# Reading a PapB interface, one mutation at a time

Target: the major pilu subunit operon regulatory protein PapB, from Enterobacterales.

PapB sequence: MTIQSLSNIFSCAHRLIPGNTNQEHLRLLIDISTIRSDKIINALNDYFVLGESRANVCEKYNVNQGYLSLKIRELQGLSAQVYNLFPYYA

Starting antibody Fv, heavy and light chains: VH: QVQLQQWGAGLLKPSETLSLTCAVYGGSFGKSIWSWIRQPPGKGLEWIGEIFNSGSINYNPSLKSRVTISVDTSKNQFSLKLSSVTAADTAVYYCARRSVDEDDPMHNNWGQGTLVTVSS VL: DVVMTQSPLSLPVTPGEPASISCRSSQSFVYSDDDSDLDWYLQKPGQSPQLLIYLVSDRASGVPDRFSGSGSGTDFTLKISRVEAEDVGVYYCMQVEDISSTFGQGTKVEIK

Predicted complex (target, then binder):
Amino acid sequence: MTIQSLSNIFSCAHRLIPGNTNQEHLRLLIDISTIRSDKIINALNDYFVLGESRANVCEKYNVNQGYLSLKIRELQGLSAQVYNLFPYYA
Amino acid sequence: QVQLQQWGAGLLKPSETLSLTCAVYGGSFGKSIWSWIRQPPGKGLEWIGEIFNSGSINYNPSLKSRVTISVDTSKNQFSLKLSSVTAADTAVYYCARRSVDEDDPMHNNWGQGTLVTVSS
Amino acid sequence: DVVMTQSPLSLPVTPGEPASISCRSSQSFVYSDDDSDLDWYLQKPGQSPQLLIYLVSDRASGVPDRFSGSGSGTDFTLKISRVEAEDVGVYYCMQVEDISSTFGQGTKVEIK
Repeated sequence: MTIQSLSNIFSCAHRLIPGNTNQEHLRLLIDISTIRSDKIINALNDYFVLGESRANVCEKYNVNQGYLSLKIRELQGLSAQVYNLFPYYA
Repeated sequence: QVQLQQWGAGLLKPSETLSLTCAVYGGSFGKSIWSWIRQPPGKGLEWIGEIFNSGSINYNPSLKSRVTISVDTSKNQFSLKLSSVTAADTAVYYCARRSVDEDDPMHNNWGQGTLVTVSS
Repeated sequence: DVVMTQSPLSLPVTPGEPASISCRSSQSFVYSDDDSDLDWYLQKPGQSPQLLIYLVSDRASGVPDRFSGSGSGTDFTLKISRVEAEDVGVYYCMQVEDISSTFGQGTKVEIK
């Protein structure tokens, strides 16, 4: 991990980091999303919380990789929205 | 068969706001990403932004201060606004859809394109 | 910001022959190569663009199997095993990031 990589991570505080996402944090984001499929939720947990690769979680749970990629990107956008709203509830 | 139709004013003066609408026919508005892309005449494609069925929105960082994408789910429409236009914003503007079901290959549909010209 | 560089910018072809287009990203966006997310689009003359390949190598609905994608990290390739006359147009790659996407500058494929 380079100095520039660390700088990018700090400048994107809302970014969910694969393998380094808190399980309860992810659960709450999924709860306010439209995601309800058990196999998709399990894949997202293994990806974001455990750090398993997208290809491996898709094979493990029989999930289409394109669909999972859409959901990953949707959750990143949702995390950014929640991050921007947080000061109004704190 | 999903089809996208788009419309809006094609000629603007500098400093005006570009406003385009895209209507979706023959498919569900959900389970998709709805995008705006532009192409200056004779040049390549530039991604403007996208909106998810959840309402989440992402914008091109270089345009973020001037761009707004919104959705009207009651009309199955989404729109683009780009404020403070200059001649550099002259382009063909496309709306597009990306969708994949859990078990199917990705589907991709584009509107017909709208030429927007900003006078110099 | 990510810059996507395509080569060649112009590719004259003869129908029946193979064609190959390269796309290089200025930086890898993901922690591992199997997380790469890259699209290929074709814009035929006078038409809107259409998706050919997503996730580096998956064909979109209705795309013939003569189109294939490969690559990882920062280097990606689109191959056409046997070019047909209907394949002419401008090909674009697009790197898909977490909350943004970036197109390459395009490769014009035309009949010799």

Every structure and binding outcome below is a computer prediction; nothing here has been measured in a lab. Residues are numbered sequentially along each chain as shown.

## Around Arg73 and Arg15

Problem: Would the mutant with heavy-chain Arg98 to Asp (CDR-H3) and light-chain Val96 to Asn (CDR-L3) outcompete the reference, here the starting design, for PapB?

Solution: Yes, plausibly it would, so this mutant becomes the reference. Heavy-chain Arg98 sits near the target's Arg73, positive beside positive, while Asp98 makes no steady contact. Light-chain Asn96 still packs against Arg73, as Val96 did. Relief of the like-charge clash may help, but the two mutations came together and can't be separated.

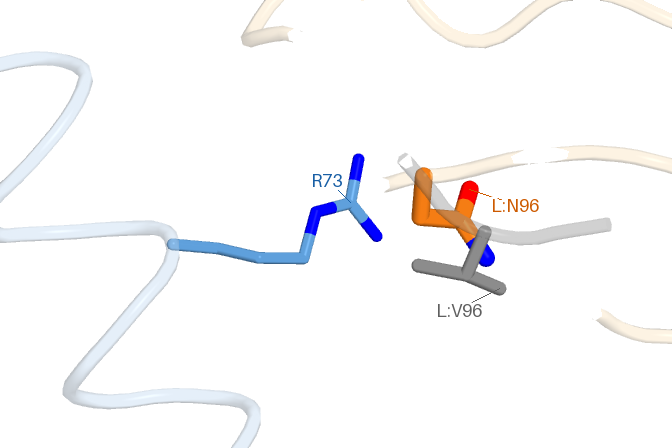
Light-chain Val96 to Asn beside the target's Arg73, with the old side chain in gray, the new one in orange and the target in blue. The close-ups each come from a single predicted structure, whose polar contacts are dashed; the discussion ignores those that don't recur across predictions.

Problem: Characterise the effect on binding of heavy-chain Asn58 to Phe (CDR-H2) with light-chain Phe29 to Arg (CDR-L1).

Solution: Unfavourable: predicted binding suffers, and the reference stays. Heavy-chain Phe58 does pack on the target's Gly77, which Asn58 hardly met. Light-chain Arg29, however, brings a positive charge close to the target's Arg15, where Phe29 made only slight contact. That repulsion is a likely contributor, though the pair was tested only together.

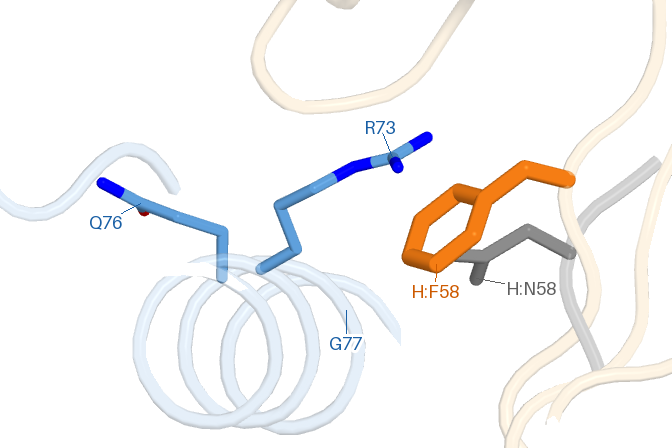
Heavy-chain Asn58 to Phe, with the target's Arg73, Gln76 and Gly77.

Problem: Tag the light-chain Glu97 to Asp mutant (CDR-L3) with one of: better, worse, tie.

Solution: Better, by prediction, and it becomes the reference. Both acids form a salt bridge with the target's Arg15, but the backbone hydrogen bond at this position moves from Arg15 to Arg73. The whole modelled pose shifts too, and heavy-chain Ser56 now packs on the target's Glu74. Keeping the negative charge makes sense beside arginines; why the shorter acid should do better is not clear from the contacts.

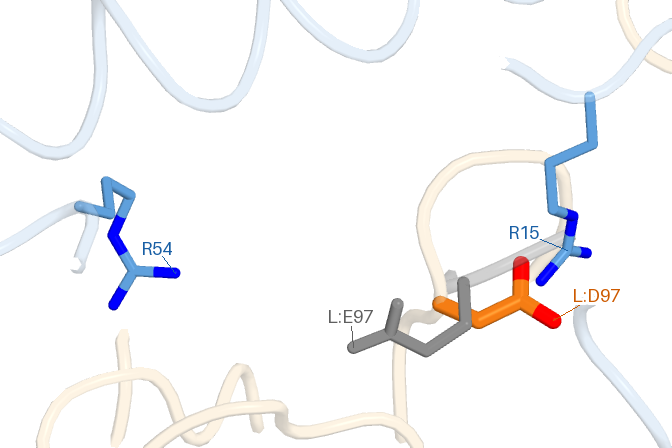
Light-chain Glu97 to Asp, with the target's Arg15 and Arg54.

Problem: Can I order heavy-chain Phe52 to Met (CDR-H2) plus light-chain Tyr31 to Met (CDR-L1) without worrying about losing binding?

Solution: No, binding likely drops, and by a large margin. The reference stays. Heavy-chain Met52 keeps Phe52's packing on the target's Arg73 and Glu74 and adds Leu70. Light-chain Tyr31 packs on the target's Met1, Leu6 and Pro18, whereas Met31 finds no steady contact. Losing that patch may be part of the cost, but neither mutation was isolated.

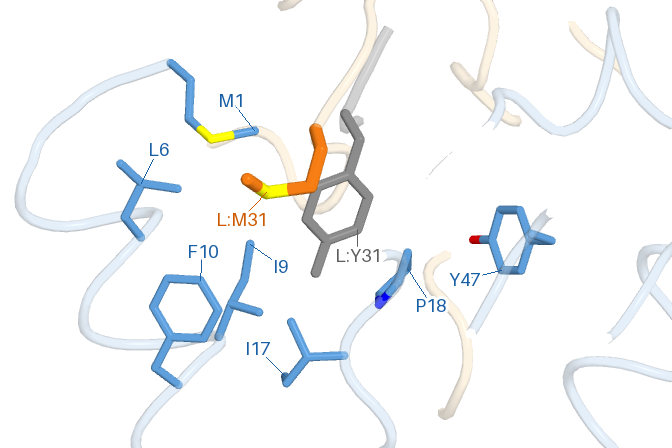
Light-chain Tyr31 to Met, with the target's Met1, Leu6, Ile9, Phe10, Ile17, Pro18 and Tyr47.

## Heavy-chain loops near Lys39 and Tyr67

Problem: Would the mutant with heavy-chain Lys31 to Tyr (CDR-H1) and Glu102 to Leu (CDR-H3) outcompete the reference?

Solution: No, plausibly it would lose, and heavily, so the reference stays. In the reference, heavy-chain Lys31 has no steady contact, while Glu102 forms a salt bridge with the target's Lys39 and packs on Tyr67. The mutant's modelled pose is too uncertain to read new contacts from. Leu102 cannot carry the charge that pairs with Lys39, which may matter here.

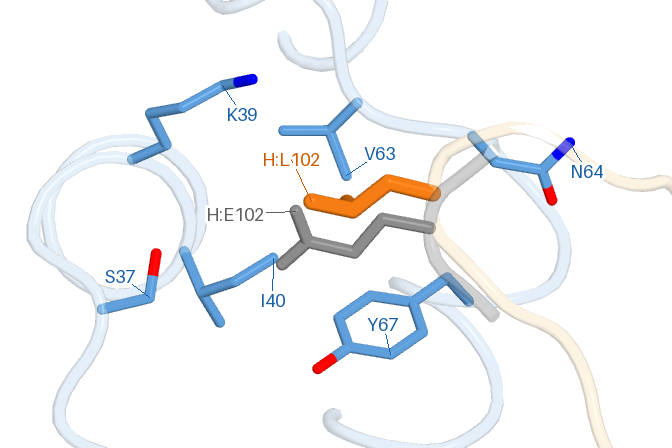
Heavy-chain Glu102 to Leu, with the target's Ser37, Lys39, Ile40, Val63, Asn64 and Tyr67.

Problem: Characterise the effect on binding of four mutations together: heavy-chain Val100 to Thr and Glu102 to Leu (both CDR-H3), and light-chain Ser28 to Gly (CDR-L1) and Ser101 to Arg (CDR-L3).

Solution: Unfavourable: predicted binding suffers badly, and the reference stays. Heavy-chain Val100 packs on the target's Tyr67 and Leu70, but Thr100 meets them only lightly. Leu102 keeps the packing on Tyr67 and loses the salt bridge with Lys39. Light-chain Ser101 hydrogen-bonds to the target's Arg73; Arg101 packs there but sets like charges together. Light-chain Ser28 had little contact to lose. The charge changes are plausible culprits, with no way to divide the blame.

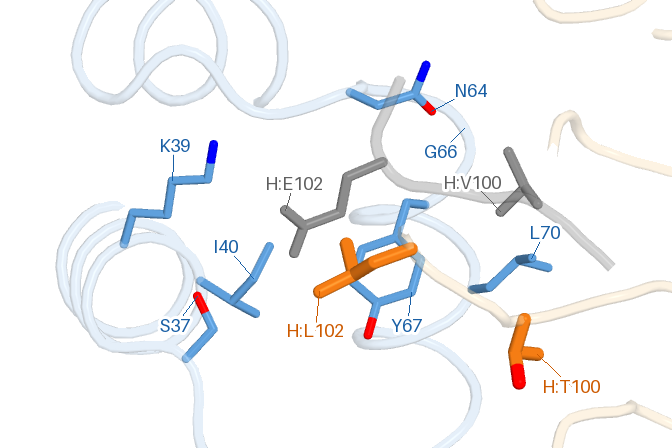
Heavy-chain Glu102 to Leu and Val100 to Thr, with the target's Ser37, Lys39, Ile40, Asn64, Gly66, Tyr67 and Leu70.

Problem: Tag the heavy-chain Lys31 to Asp mutant (CDR-H1) with one of: better, worse, tie.

Solution: Tie, by prediction, so the reference stays. Lys31 has no steady contact, yet Asp31 is modelled with a salt bridge to the target's Lys71, plus a hydrogen bond to Tyr67 and packing against it. An acid suits a lysine, but the contacts don't show why these additions bring no predicted gain.

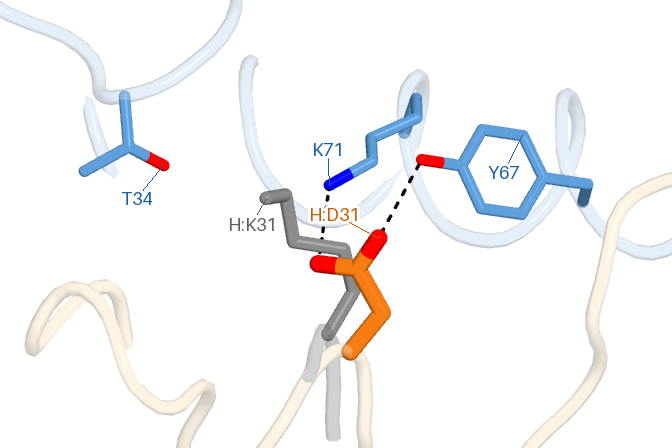
Heavy-chain Lys31 to Asp, with the target's Thr34, Tyr67 and Lys71.

## Light-chain loops, with CDR-H3 alongside

Problem: Can I order light-chain Asp34 to Leu (CDR-L1) plus Ile99 to Thr (CDR-L3) without worrying about losing binding?

Solution: No, binding likely drops, again by a large margin, and the reference stays. Light-chain Ile99 packs on the target's Arg15 and Gln76; Thr99 keeps only Gln76. Position 34 has slight contact either way, near the target's Ala55 before and Arg54 after. The smaller, more polar Thr may fill this spot less well, though Leu34 could share the cost.

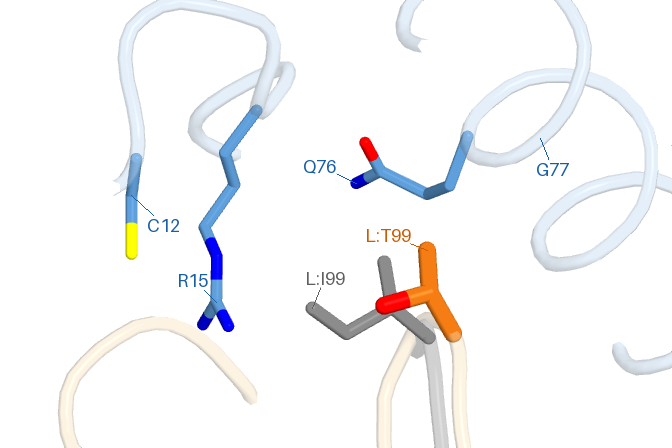
Light-chain Ile99 to Thr, with the target's Cys12, Arg15, Gln76 and Gly77.

Problem: Would the mutant with heavy-chain Glu102 to Ala (CDR-H3) and light-chain Ser32 to Val (CDR-L1) outcompete the reference?

Solution: No, plausibly it would lose, and the reference stays. Heavy-chain Glu102 gives up its salt bridge with the target's Lys39 and its packing on Tyr67; Ala102 offers only a backbone hydrogen bond to Asn64. Light-chain Val32 gains packing on the target's Ser53, which Ser32 scarcely met. The missing negative charge is a reasonable suspect, not an isolated one.

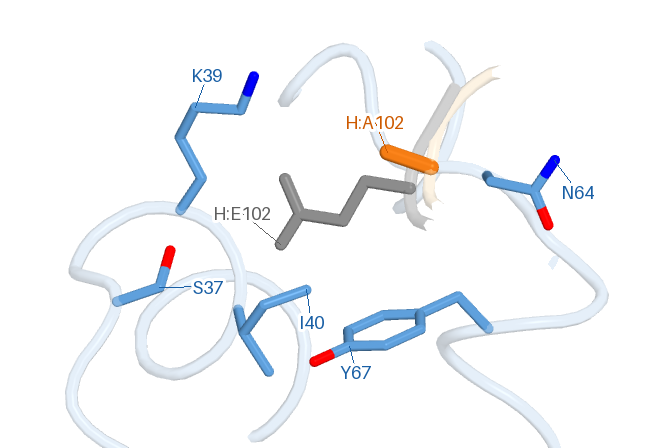
Heavy-chain Glu102 to Ala, with the target's Ser37, Lys39, Ile40, Asn64 and Tyr67.

Problem: Characterise the effect of light-chain Asn96 to Gln (CDR-L3) on binding to PapB.

Solution: Unfavourable: predicted binding suffers, and the reference stays. Gln96 packs on the target's Arg73, where Asn96 makes only slight contact. More local contact comes with a worse outcome, and the contacts don't explain it. This was a single mutation, so the drop does belong to the change at position 96.

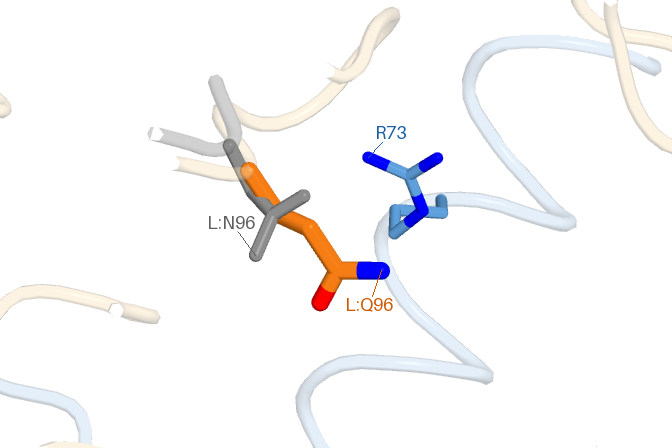
Light-chain Asn96 to Gln beside the target's Arg73.

Problem: Tag the mutant with light-chain Ser36 to Ile (CDR-L1) and Asp98 to Ser (CDR-L3) with one of: better, worse, tie.

Solution: Worse, by prediction, and the reference stays. Light-chain Asp98 has a salt bridge with the target's Arg15, and it hydrogen-bonds to and packs on Gln76. Ser98 keeps just a hydrogen bond to Arg15. Position 36 stays only lightly in touch with the target's Arg54. Swapping a charged partner of Arg15 for a neutral one may weaken the interface, but Ile36 came along too.

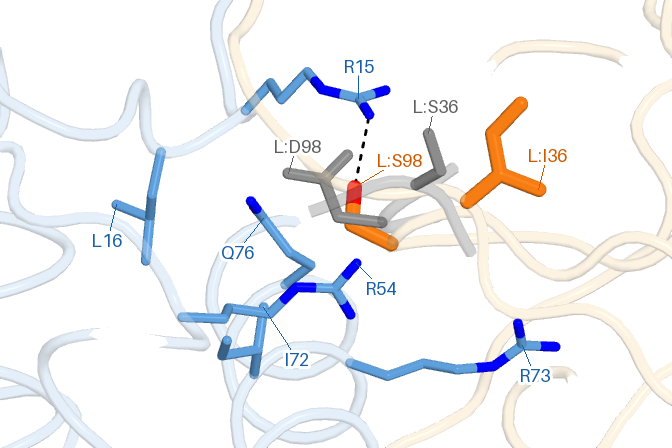
Light-chain Asp98 to Ser and Ser36 to Ile, with the target's Arg15, Leu16, Arg54, Ile72, Arg73 and Gln76.

Problem: Can I order light-chain Tyr31 to Trp (CDR-L1) without worrying about losing binding?

Solution: Yes, binding should hold steady, though with no predicted gain the reference stays. Tyr31 packs on the target's Met1, Leu6 and Pro18; Trp31 packs on Ile17 and Pro18. One large aromatic replaces another on a mostly hydrophobic patch, which fits an even result.

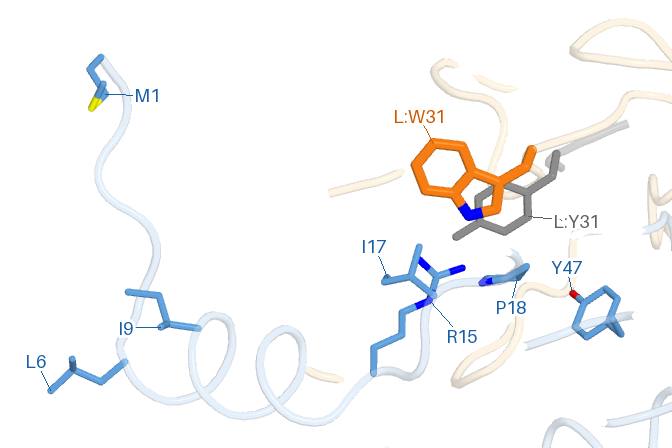
Light-chain Tyr31 to Trp, with the target's Met1, Leu6, Ile9, Arg15, Ile17, Pro18 and Tyr47.

## From Glu74 and Leu78 to the Met1 and Pro18 patch

Problem: Would the mutant with heavy-chain Lys31 to Asp (CDR-H1) and Ser56 to Ile (CDR-H2) outcompete the reference?

Solution: Yes, plausibly it would, and it becomes the reference. Heavy-chain Asp31 makes the same contacts with the target's Tyr67 and Lys71 as it did alone. Ser56 hydrogen-bonds to the backbone of the target's Glu74 and Leu78; Ile56 trades those bonds for packing on Glu74, Gly77 and Leu78. Since Asp31 alone was predicted to tie, the gain points to Ile56, or to the two combined. Greasy contact with Leu78 is a plausible reason.

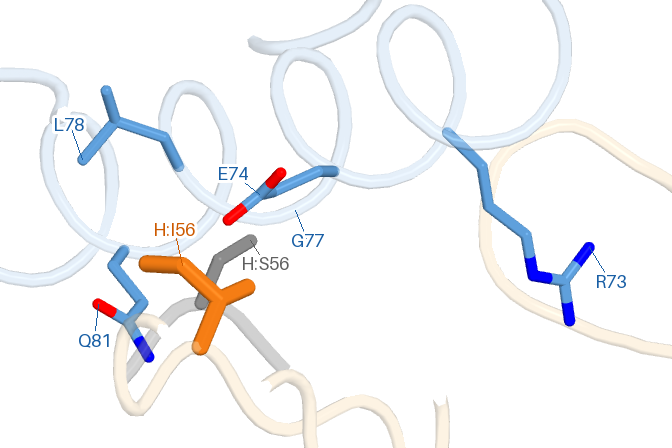
Heavy-chain Ser56 to Ile, with the target's Arg73, Glu74, Gly77, Leu78 and Gln81.

Problem: Characterise the effect on binding of heavy-chain Asp98 to Arg (CDR-H3) with light-chain Tyr31 to Pro (CDR-L1), Asp58 to Asn (CDR-L2) and Asp97 to Glu (CDR-L3).

Solution: Favourable: predicted binding improves, and this mutant becomes the reference. Heavy-chain position 98 has no steady contact before or after. Light-chain Pro31 packs on the target's Met1 and Pro18, where Tyr31 now held only Pro18. Asn58 comes slightly near Gln65. Glu97 forms salt bridges with Arg15 and Arg54, replacing Asp97's backbone hydrogen bond to Arg73. Those charge pairs may help, but four mutations share the credit.

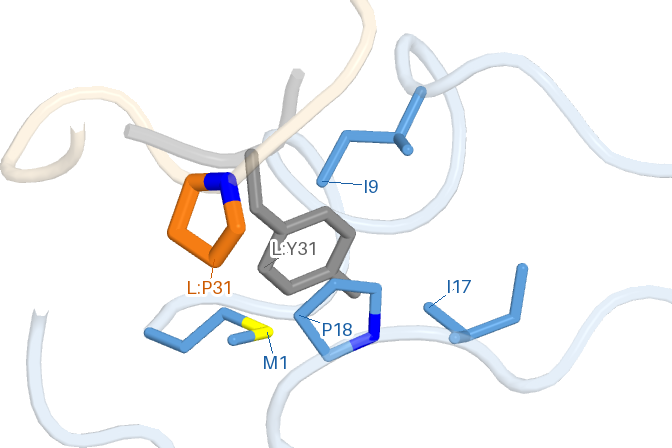
Light-chain Tyr31 to Pro, with the target's Met1, Ile9, Ile17 and Pro18.

Problem: Tag the mutant with heavy-chain Val100 to Ala (CDR-H3) and light-chain Asp98 to Ser (CDR-L3) with one of: better, worse, tie.

Solution: Tie, by prediction, so the reference stays. Heavy-chain Val100 packs on the target's Gly66, Tyr67 and Leu70; Ala100 keeps only Tyr67. Light-chain Ser98 matches Asp98, packing on Phe10 with a backbone hydrogen bond to Arg73. The contacts don't explain why the smaller Ala100 costs nothing overall.

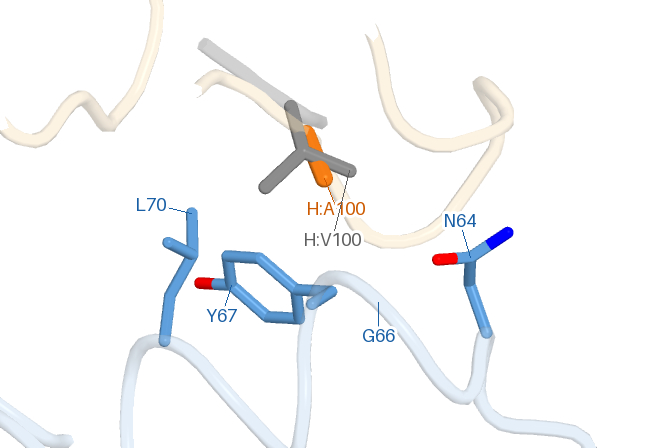
Heavy-chain Val100 to Ala, with the target's Asn64, Gly66, Tyr67 and Leu70.

The best design overall is therefore the four-mutation mutant that brought in light-chain Pro31 and Glu97, predicted to bind far better than the starting design. Compared with that start, it carries heavy-chain Asp31 and Ile56 and light-chain Pro31, Asn58 and Asn96. Heavy-chain Arg98 and light-chain Glu97 are back to their original residues.

Final design, heavy and light chains: VH: QVQLQQWGAGLLKPSETLSLTCAVYGGSFGDSIWSWIRQPPGKGLEWIGEIFNSGIINYNPSLKSRVTISVDTSKNQFSLKLSSVTAADTAVYYCARRSVDEDDPMHNNWGQGTLVTVSS VL: DVVMTQSPLSLPVTPGEPASISCRSSQSFVPSDDDSDLDWYLQKPGQSPQLLIYLVSNRASGVPDRFSGSGSGTDFTLKISRVEAEDVGVYYCMQNEDISSTFGQGTKVEIK

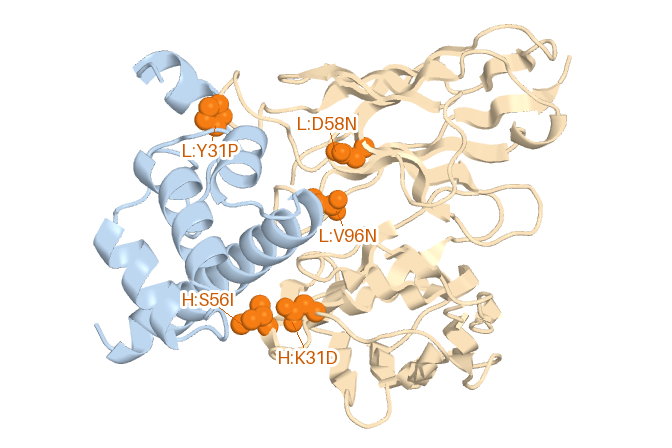
The whole final complex, with PapB in pale blue, the antibody in pale orange and the side chains that differ from the start as orange spheres.

## What PapB wants from a binder

The predictions favor negative charge facing the target's basic residues. At heavy-chain 102, keep Glu: all three mutants that lost it, to Leu or Ala, fared worse, though always with other changes. At light-chain 97, either acid can serve, depending on its surroundings. Light-chain Asp98 looks less strict, since Ser appeared in one losing pair and one tie.

They also favor hydrophobic packing. Heavy-chain Ile56 suits Glu74, Gly77 and Leu78, and light-chain Ile99 looks worth keeping. Light-chain 31 accepts Tyr or Trp, and Pro sits in the best design; Met appeared only in a heavy loss. At heavy-chain 100, Val is the safe choice, with Ala possibly tolerated.

Be wary of new positive charge near Arg15 or Arg73: Arg at light-chain 29 or 101 appeared only in losing mutants. Heavy-chain Arg98 shows this is no absolute rule. Finally, don't count contacts alone. Light-chain Gln96 touches more than Asn96 yet is predicted to be worse, and heavy-chain Asp31 gains a salt bridge without a predicted gain of its own.